# Minibinder design against a putative nickel-responsive regulator

The target was a putative nickel-responsive regulator from Ignisphaera, or possibly one domain of it.

Target sequence: MSDKEKSIGVKFGVYIQRELIEELDRIMLNSGIRNRSKLLQEALRLFIIENRWISSKEVVGSISILYNHDVGDIDKRLTDIQHTFRDIIISSMHIHLDEDTCMLVIAVRGDSQRIKEFLDSIRMLKGTLLVKHSLLAVRNRE

Starting minibinder sequence: DDDDEDSVKIKIKTPNGIEIEIEGYGEGIPIALEAVRYLIKNFADDDDDDDDAFSIEDLDRLDELFSVLAAQ

Predicted starting complex, target first:
């Protein structure tokens, strides 16, 4: 059938480490989600969305880097990386939070493979304290 | 100085010493300007209180603003 199997769910068992499931249960208490299966489906949906951008053609969003600017030459390396990937960078914001700490927020738009290479380059740097992203596929429907 | 690319670069320093540098290129210029507008509104209007400290809430708000505007 070329049509997908409709209305049929899949059931399977998983092993989850105790500390992870305990953290999940704490989140359930605070979030109003009363059903572990429902929470896991929402988590899977988020994970799928966050990974779907890699296979798309064009991606947009932001990448945020919190780092200790006194470690090695991370400022220079971040500048060099931004120069190399200028083609996907549409805006940046650099914040000197205190004597040791900076935050760099970079808005990007472009080819998904280029953005993935950019992210990978940042994740390999020494001196980063936190790297996060909020990236979405640009949909070609309209 | 002789860039052919449309761009904007703004530097802001708060009274308590937080330095913020914002750049925007082409389609990203409105994103950069909106971040500047947020900063001016939140630090310029309150010039008689003690030091208007750039807070963690301001950082979260700017991060969210970049993310949302980039996705438009």
């Amino acid at each position: 059938m070329s049509d997908k199997e409709k209305s049929i769910g899949v059931k399977f068992g998983v092993y989850i480490q105790r500390e992870l499931i305990e953290e999940l249960d704490r989140i359930m208490l605070n979030s109003g989600i009363r059903n572990r299966s429902k929470l896991l489906q929402e988590a899977l949906r988020l994970f799928i969305i966050e990974n779907r951008w890699i296979s798309s053609k064009e991606v947009v969003g932001s990448i945020s880097i919190l780092y200790n600017h006194d470690v090695g030459d991370i400022d220079k390396r971040l500048t060099d990386i931004q120069h190399t990937f200028r083609d996907i960078i549409i805006s940046s914001m650099h914040i000197h939070l205190d004597e040791d700490t900076c935050m760099l927020v970079i808005a990007v738009r472009g080819d998904s493979q280029r953005i993935k290479e950019f992210l990978d380059s940042i994740r390999m740097l020494k001196g980063t304290l936190l790297v996060k992203h909020s990236l979405l596929a640009v949909r070609n429907r309209e | 100085d002789d860039d052919d690319e449309d761009s904007v670069k703004i530097k802001i320093k708060t009274p308590n010493g937080i330095e913020i540098e914002i750049e925007g290129y082409g389609e990203g210029i409105p994103i950069a300007l909106e971040a500047v507008r947020y900063l001016i509104k939140n630090f310029a209007d309150d010039d008689d209180d003690d030091d208007d400290a750039f807070s963690i809430e301001d950082l979260d708000r700017l991060d969210e603003l970049f993310s949302v505007l980039a996705a438009q």

Every structure and binding outcome described here was computed, and none was measured.

## 1. S67T

S67T left predicted binding about the same. In the binder's second helix, S67 had donated or accepted a hydrogen bond with target S134. Threonine bonded to target S62 instead and rested against S134. One small polar contact apparently substituted for another, and the starting design remained the current lead.

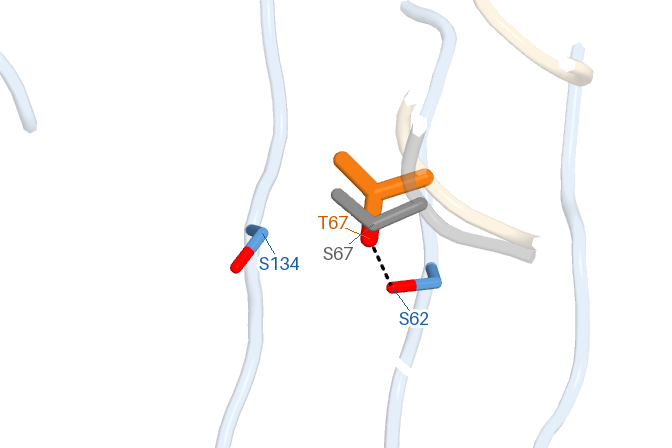
S67T beside target S62 and S134, with the old side chain in gray, the new one in orange and target residues in blue. Here and below, any dashes link polar atoms that lie close in one sampled model; some don't hold up in repeat predictions, and the text doesn't count them.

## 2. A71Q

A71Q made the design a better predicted binder. Near the end of the second helix, alanine had only grazed target V60. Glutamine reached far enough to hydrogen-bond with target S134, including its backbone, and to lie against L136. These additions probably outweighed the loss of a backbone hydrogen bond from binder A70 to target R109. The variant became the current lead.

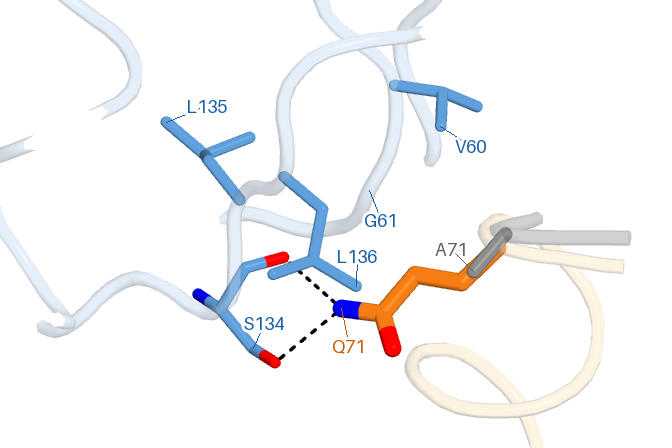
A71Q with target V60, G61, S134, L135 and L136.

## 3. D63N+Q71A

Together, D63N+Q71A were predicted to destabilize the complex. D63, in the second helix, had formed a hydrogen bond with target S64 and a salt bridge with K132. Neutral asparagine bonded to target S62 and S64 but gave up the salt bridge. Restoring alanine at 71 removed the contacts with target S134 and L136. Binder E5 also lost its salt bridge to target R86, and binder I18 left target L97.

Because Q71A undid a known gain, the cost of D63N alone could not be judged. Neither mutation was kept.

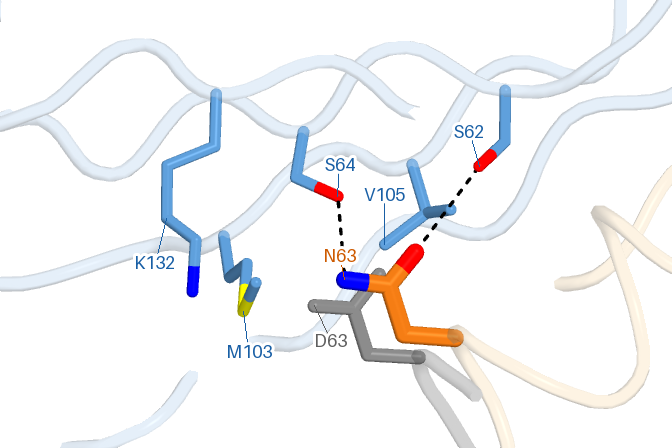
D63N with target S62, S64, M103, V105 and K132.

## 4. D63E

With D63E, predicted binding was essentially unchanged. Glutamate preserved the hydrogen bond to target S64 and the salt bridge to K132, and made closer contact with S64. Binder S67 gained a hydrogen bond to target S62, while the salt bridge from binder E5 to target R86 disappeared. Either acidic side chain seemed to suit this polar patch, and the current lead kept D63.

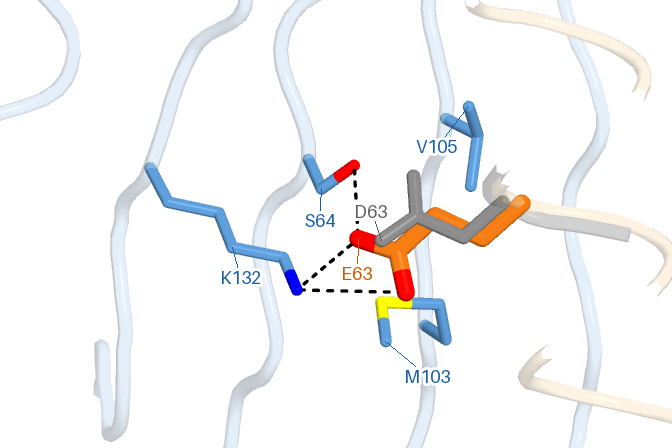
D63E with target S64, M103, V105 and K132.

## 5. L62W

The L62W variant was a much poorer predicted binder. Both leucine and tryptophan at this second-helix position touched target M93, so the larger ring found no new partner. Elsewhere, binder E5, I18 and E27 lost their respective contacts with target R86, L97 and R109. A new salt bridge from binder D60 to target K132 and a backbone hydrogen bond from binder D63 to target S62 did not compensate. Such scattered changes suggested that the bulky indole had shifted the fit, and L62 was retained.

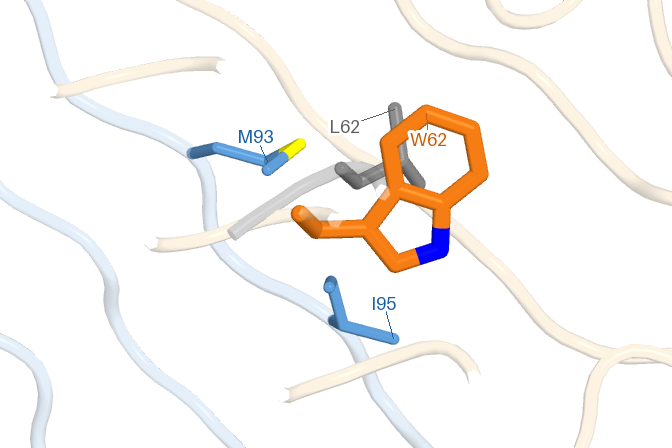
L62W with target M93 and I95.

## 6. L59F

L59F was predicted to destabilize the complex. Leucine, early in the second helix, had sat against target L97 and M103. Phenylalanine kept M103 but exchanged L97 for the more polar S64 and K132, plausibly a worse setting for a large hydrophobic ring.

Binder E19 gained contact with target H96, and binder D60 paired with target K132. However, binder I18 and Y25 drew away from target L97 and R86, and binder Q71 lost its bond to the target S134 backbone. The mutation was dropped.

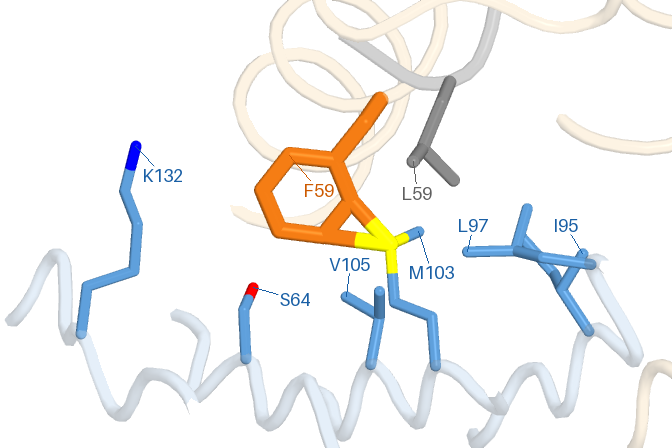
L59F with target S64, I95, L97, M103, V105 and K132.

## 7. A32T

A32T gave a poorer predicted binder. In the binder's first helix, alanine had only brushed target S91, whereas threonine hydrogen-bonded to it. Neighboring binder I31 lost its own contact with S91, and the links from binder E5 to target R86 and from binder Q71 to the target S134 backbone also went. Binder E19 gained contact with target H96. The branched side chain may have crowded the site at a cost greater than its new bond repaid, and A32 stayed.

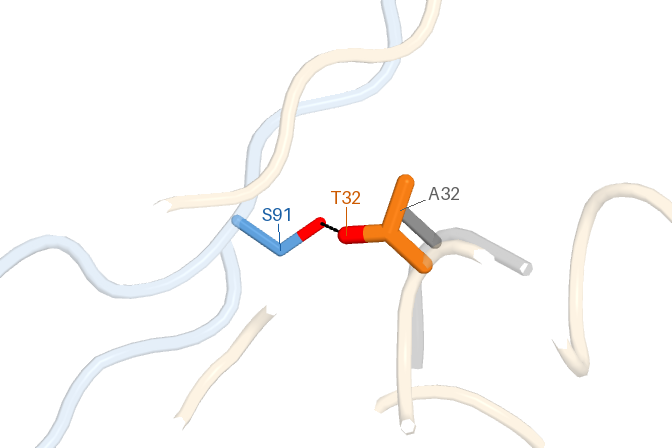
A32T next to target S91.

## 8. I22L

I22L was predicted to stabilize the complex. Position 22 lay in the binder's second strand, which paired with the target strand running from I90 to H96. Isoleucine and leucine both leaned on target M93, so the contacts did not explain the gain. Moving the branch point farther from the backbone may have allowed a closer fit. This variant became the current lead, carrying A71Q+I22L.

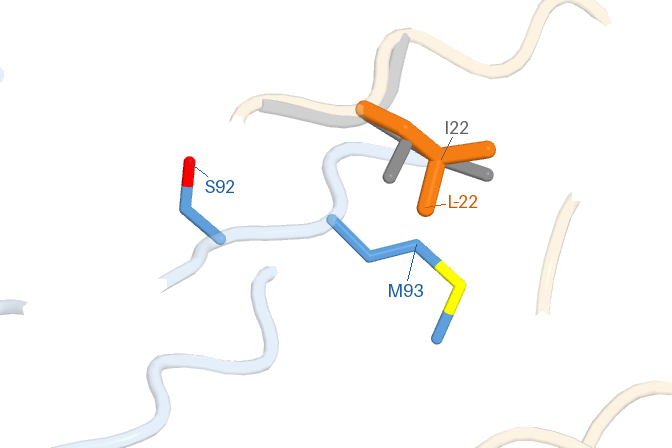
I22L with target S92 and M93.

## 9. F54Y

Predicted binding was far poorer after F54Y. In the current lead, this binder loop residue made only glancing contact with target I95 and L97, and tyrosine made no lasting contact with the target. Binder I18 and D63 also lost touch with target L97 and M103, respectively, and binder Q71 lost a hydrogen bond to target S134. The added hydroxyl may have been hard to accommodate in hydrophobic surroundings, perhaps disturbing the binder's own packing. F54 was retained.

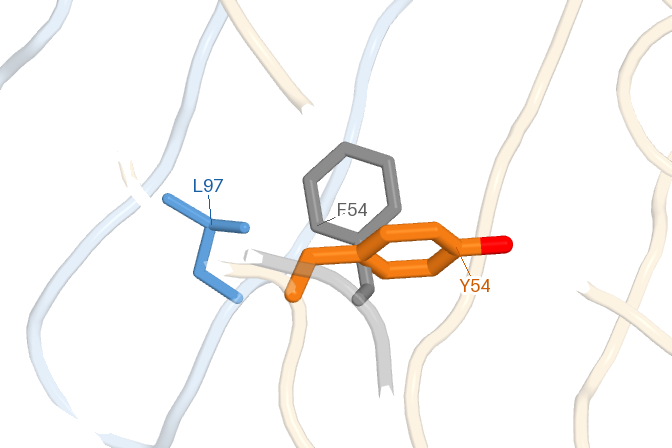
F54Y near target L97, with the old binder laid onto the new pose.

## 10. E23A

E23A made no real difference to predicted binding. This second-strand residue used its backbone to hydrogen-bond with target S91 and the backbone of S92, and alanine did the same. The glutamate side chain therefore appeared to contribute little. The current lead was unchanged.

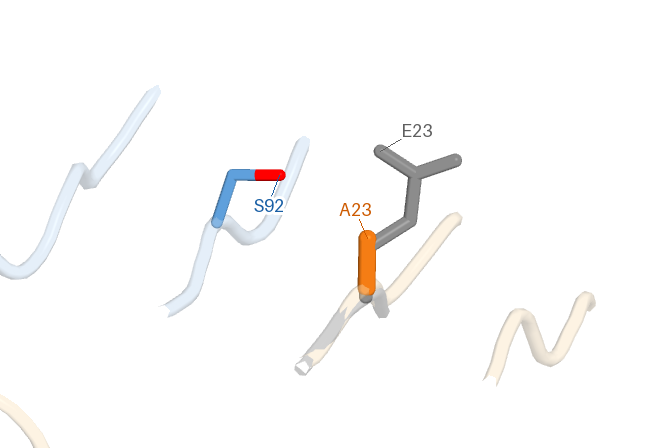
E23A beside target S92.

## 11. F66M

F66M was predicted to destabilize the complex severely. From the second helix, phenylalanine had covered target S91, S92, M93, V105 and A107. Methionine reached the same residues except A107. Its flexible chain may have filled this patch less well, although the small change in contacts did not fully account for so large a decline. The current lead kept F66.

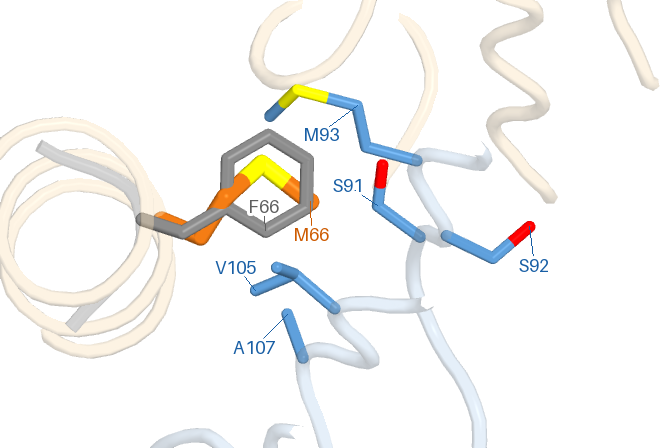
F66M with target S91, S92, M93, V105 and A107.

## 12. Q71L

The design became a poorer predicted binder with Q71L. Leucine kept the contact with target L136 and added V60, but it could not reproduce glutamine's hydrogen bonds to target S134. Alongside the alanine result, this suggested that the amide mattered more than hydrophobic contact alone. Q71 stayed.

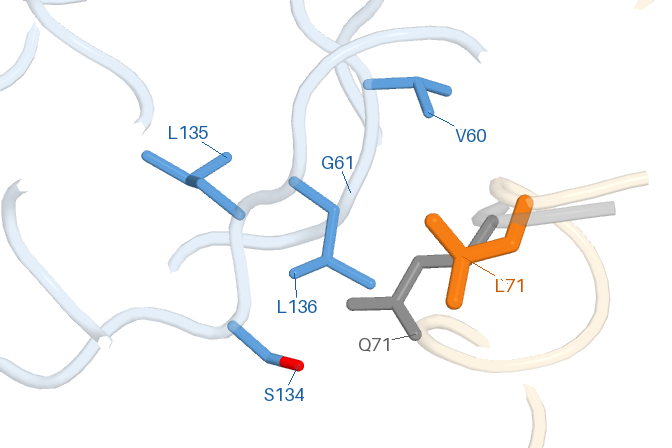
Q71L with target V60, G61, S134, L135 and L136.

## 13. E27Y+A70N

E27Y+A70N produced a far poorer predicted binder. In the current lead, binder loop residue E27 touched target I90 and formed a salt bridge with R109, while binder A70 in the second helix sat against target G61. The variant could not be placed reliably on the target, so its contacts were unknown. Losing the charge at 27 or crowding the glycine at 70 could each have contributed, but the effects were not separated. Both mutations were discarded.

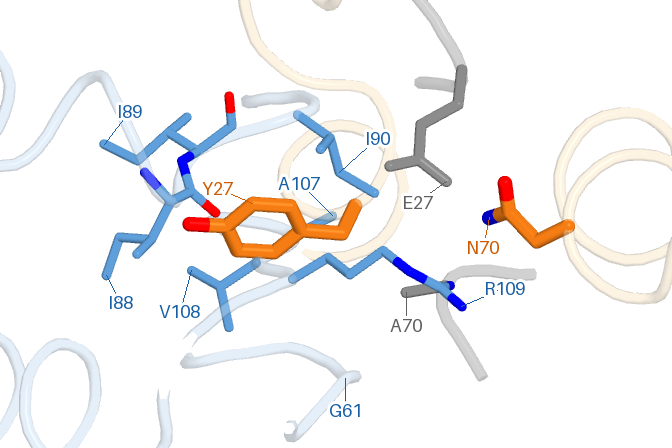
E27Y+A70N laid onto the earlier design's pose, with target G61, I88, I89, I90, A107, V108 and R109.

## 14. Y25Q+I31L

Y25Q+I31L was predicted to destabilize the complex greatly. Binder Y25, in the second strand, had lain across target R86, I89 and I90 and paired with the I90 backbone. Binder I31, in the first helix, had met target I90 and S91. The variant's binding arrangement was too uncertain to interpret. Changing both residues may have undermined the packing around target I90, though neither mutation could be blamed individually. Neither was carried forward.

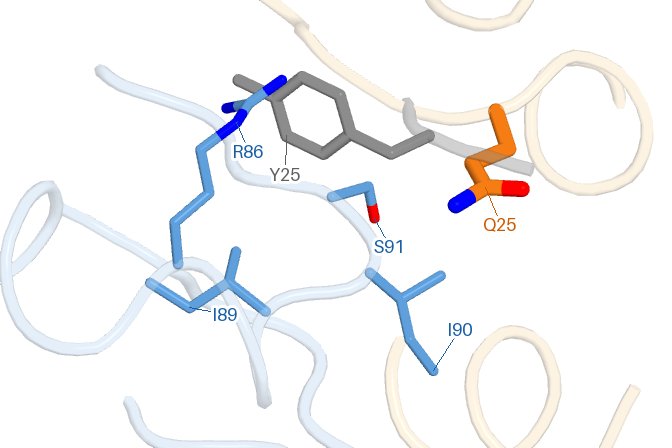
Y25Q with target R86, I89, I90 and S91.

## 15. I18V+L59A

I18V+L59A yielded a better predicted binder. In the second strand, I18 had rested on target L97, whereas valine only skimmed target I95, H96 and L97. Alanine at 59 kept target M103 and released L97. Binder I56 now met target L97 and binder D63 reached target V105, while binder I20 lost contact with target M93.

The smaller side chains may have let the second helix settle more closely. That would fit the earlier L59F result, but the gain belonged to the pair. Both mutations entered the current lead.

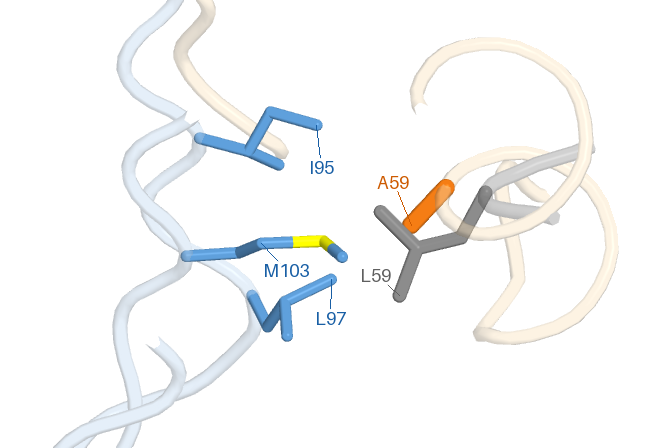
L59A with target I95, L97 and M103.

## 16. Y25H+F66I

Y25H+F66I left predicted binding roughly level with the current lead. Histidine preserved the backbone pairing with target I90 but lost tyrosine's packing against R86, I89 and I90. Isoleucine touched only target M93 and V105, and binder I20 regained target M93.

The contacts did not explain why these losses were tolerated when F66M had been so costly. Isoleucine's more rigid shape, the accompanying Y25H or the altered lead could have mattered. The variant was not adopted.

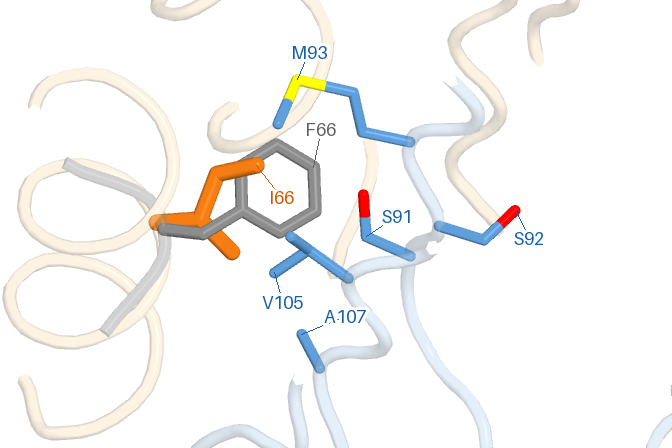
F66I with target S91, S92, M93, V105 and A107.

## The final design and what the target favors

The best design came from variant 15 and carried I18V+I22L+L59A+A71Q. It was a far better predicted binder than the starting design, with a confidently modelled interface.

Final sequence: DDDDEDSVKIKIKTPNGVEIELEGYGEGIPIALEAVRYLIKNFADDDDDDDDAFSIEDADRLDELFSVLAQQ

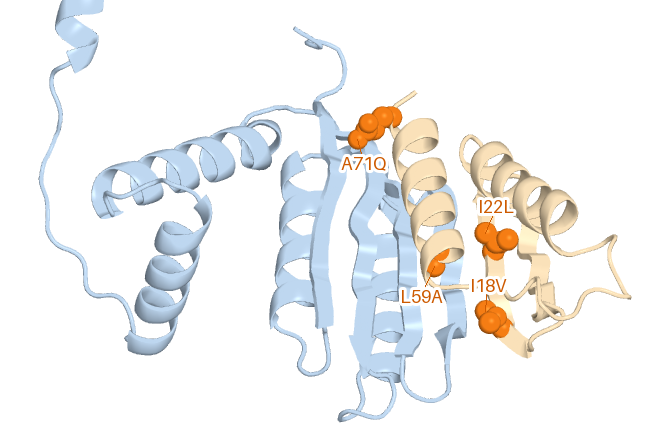
The final complex, with the target in pale blue, the binder in pale orange and side chains that differ from the start as orange spheres.

The predictions favored a binder strand that paired through positions 19, 21, 23 and 25 with the backbone of target H96, H94, S92 and I90. At 23, the side chain appeared dispensable. Hydrophobic binder residues L22, L62 and F66 gathered around target M93, with leucine preferred over isoleucine at 22. Binder I20 and F54 covered target I95, and binder I56 covered target L97. Smaller side chains at 18 and 59 were favored as a pair.

Among the polar contacts, the predictions favored glutamine at 71 for hydrogen bonding to target S134. They accepted either acid at 63 opposite target K132, and serine or threonine at 67.

They disfavored large aromatics at 59 and 62, threonine at 32, tyrosine at 54 and methionine at 66, although isoleucine at 66 was tolerated alongside Y25H. The paired changes E27Y+A70N and Y25Q+I31L were also strongly disfavored, so the binder residues facing target I90, R109 and G61 are best altered cautiously and one at a time.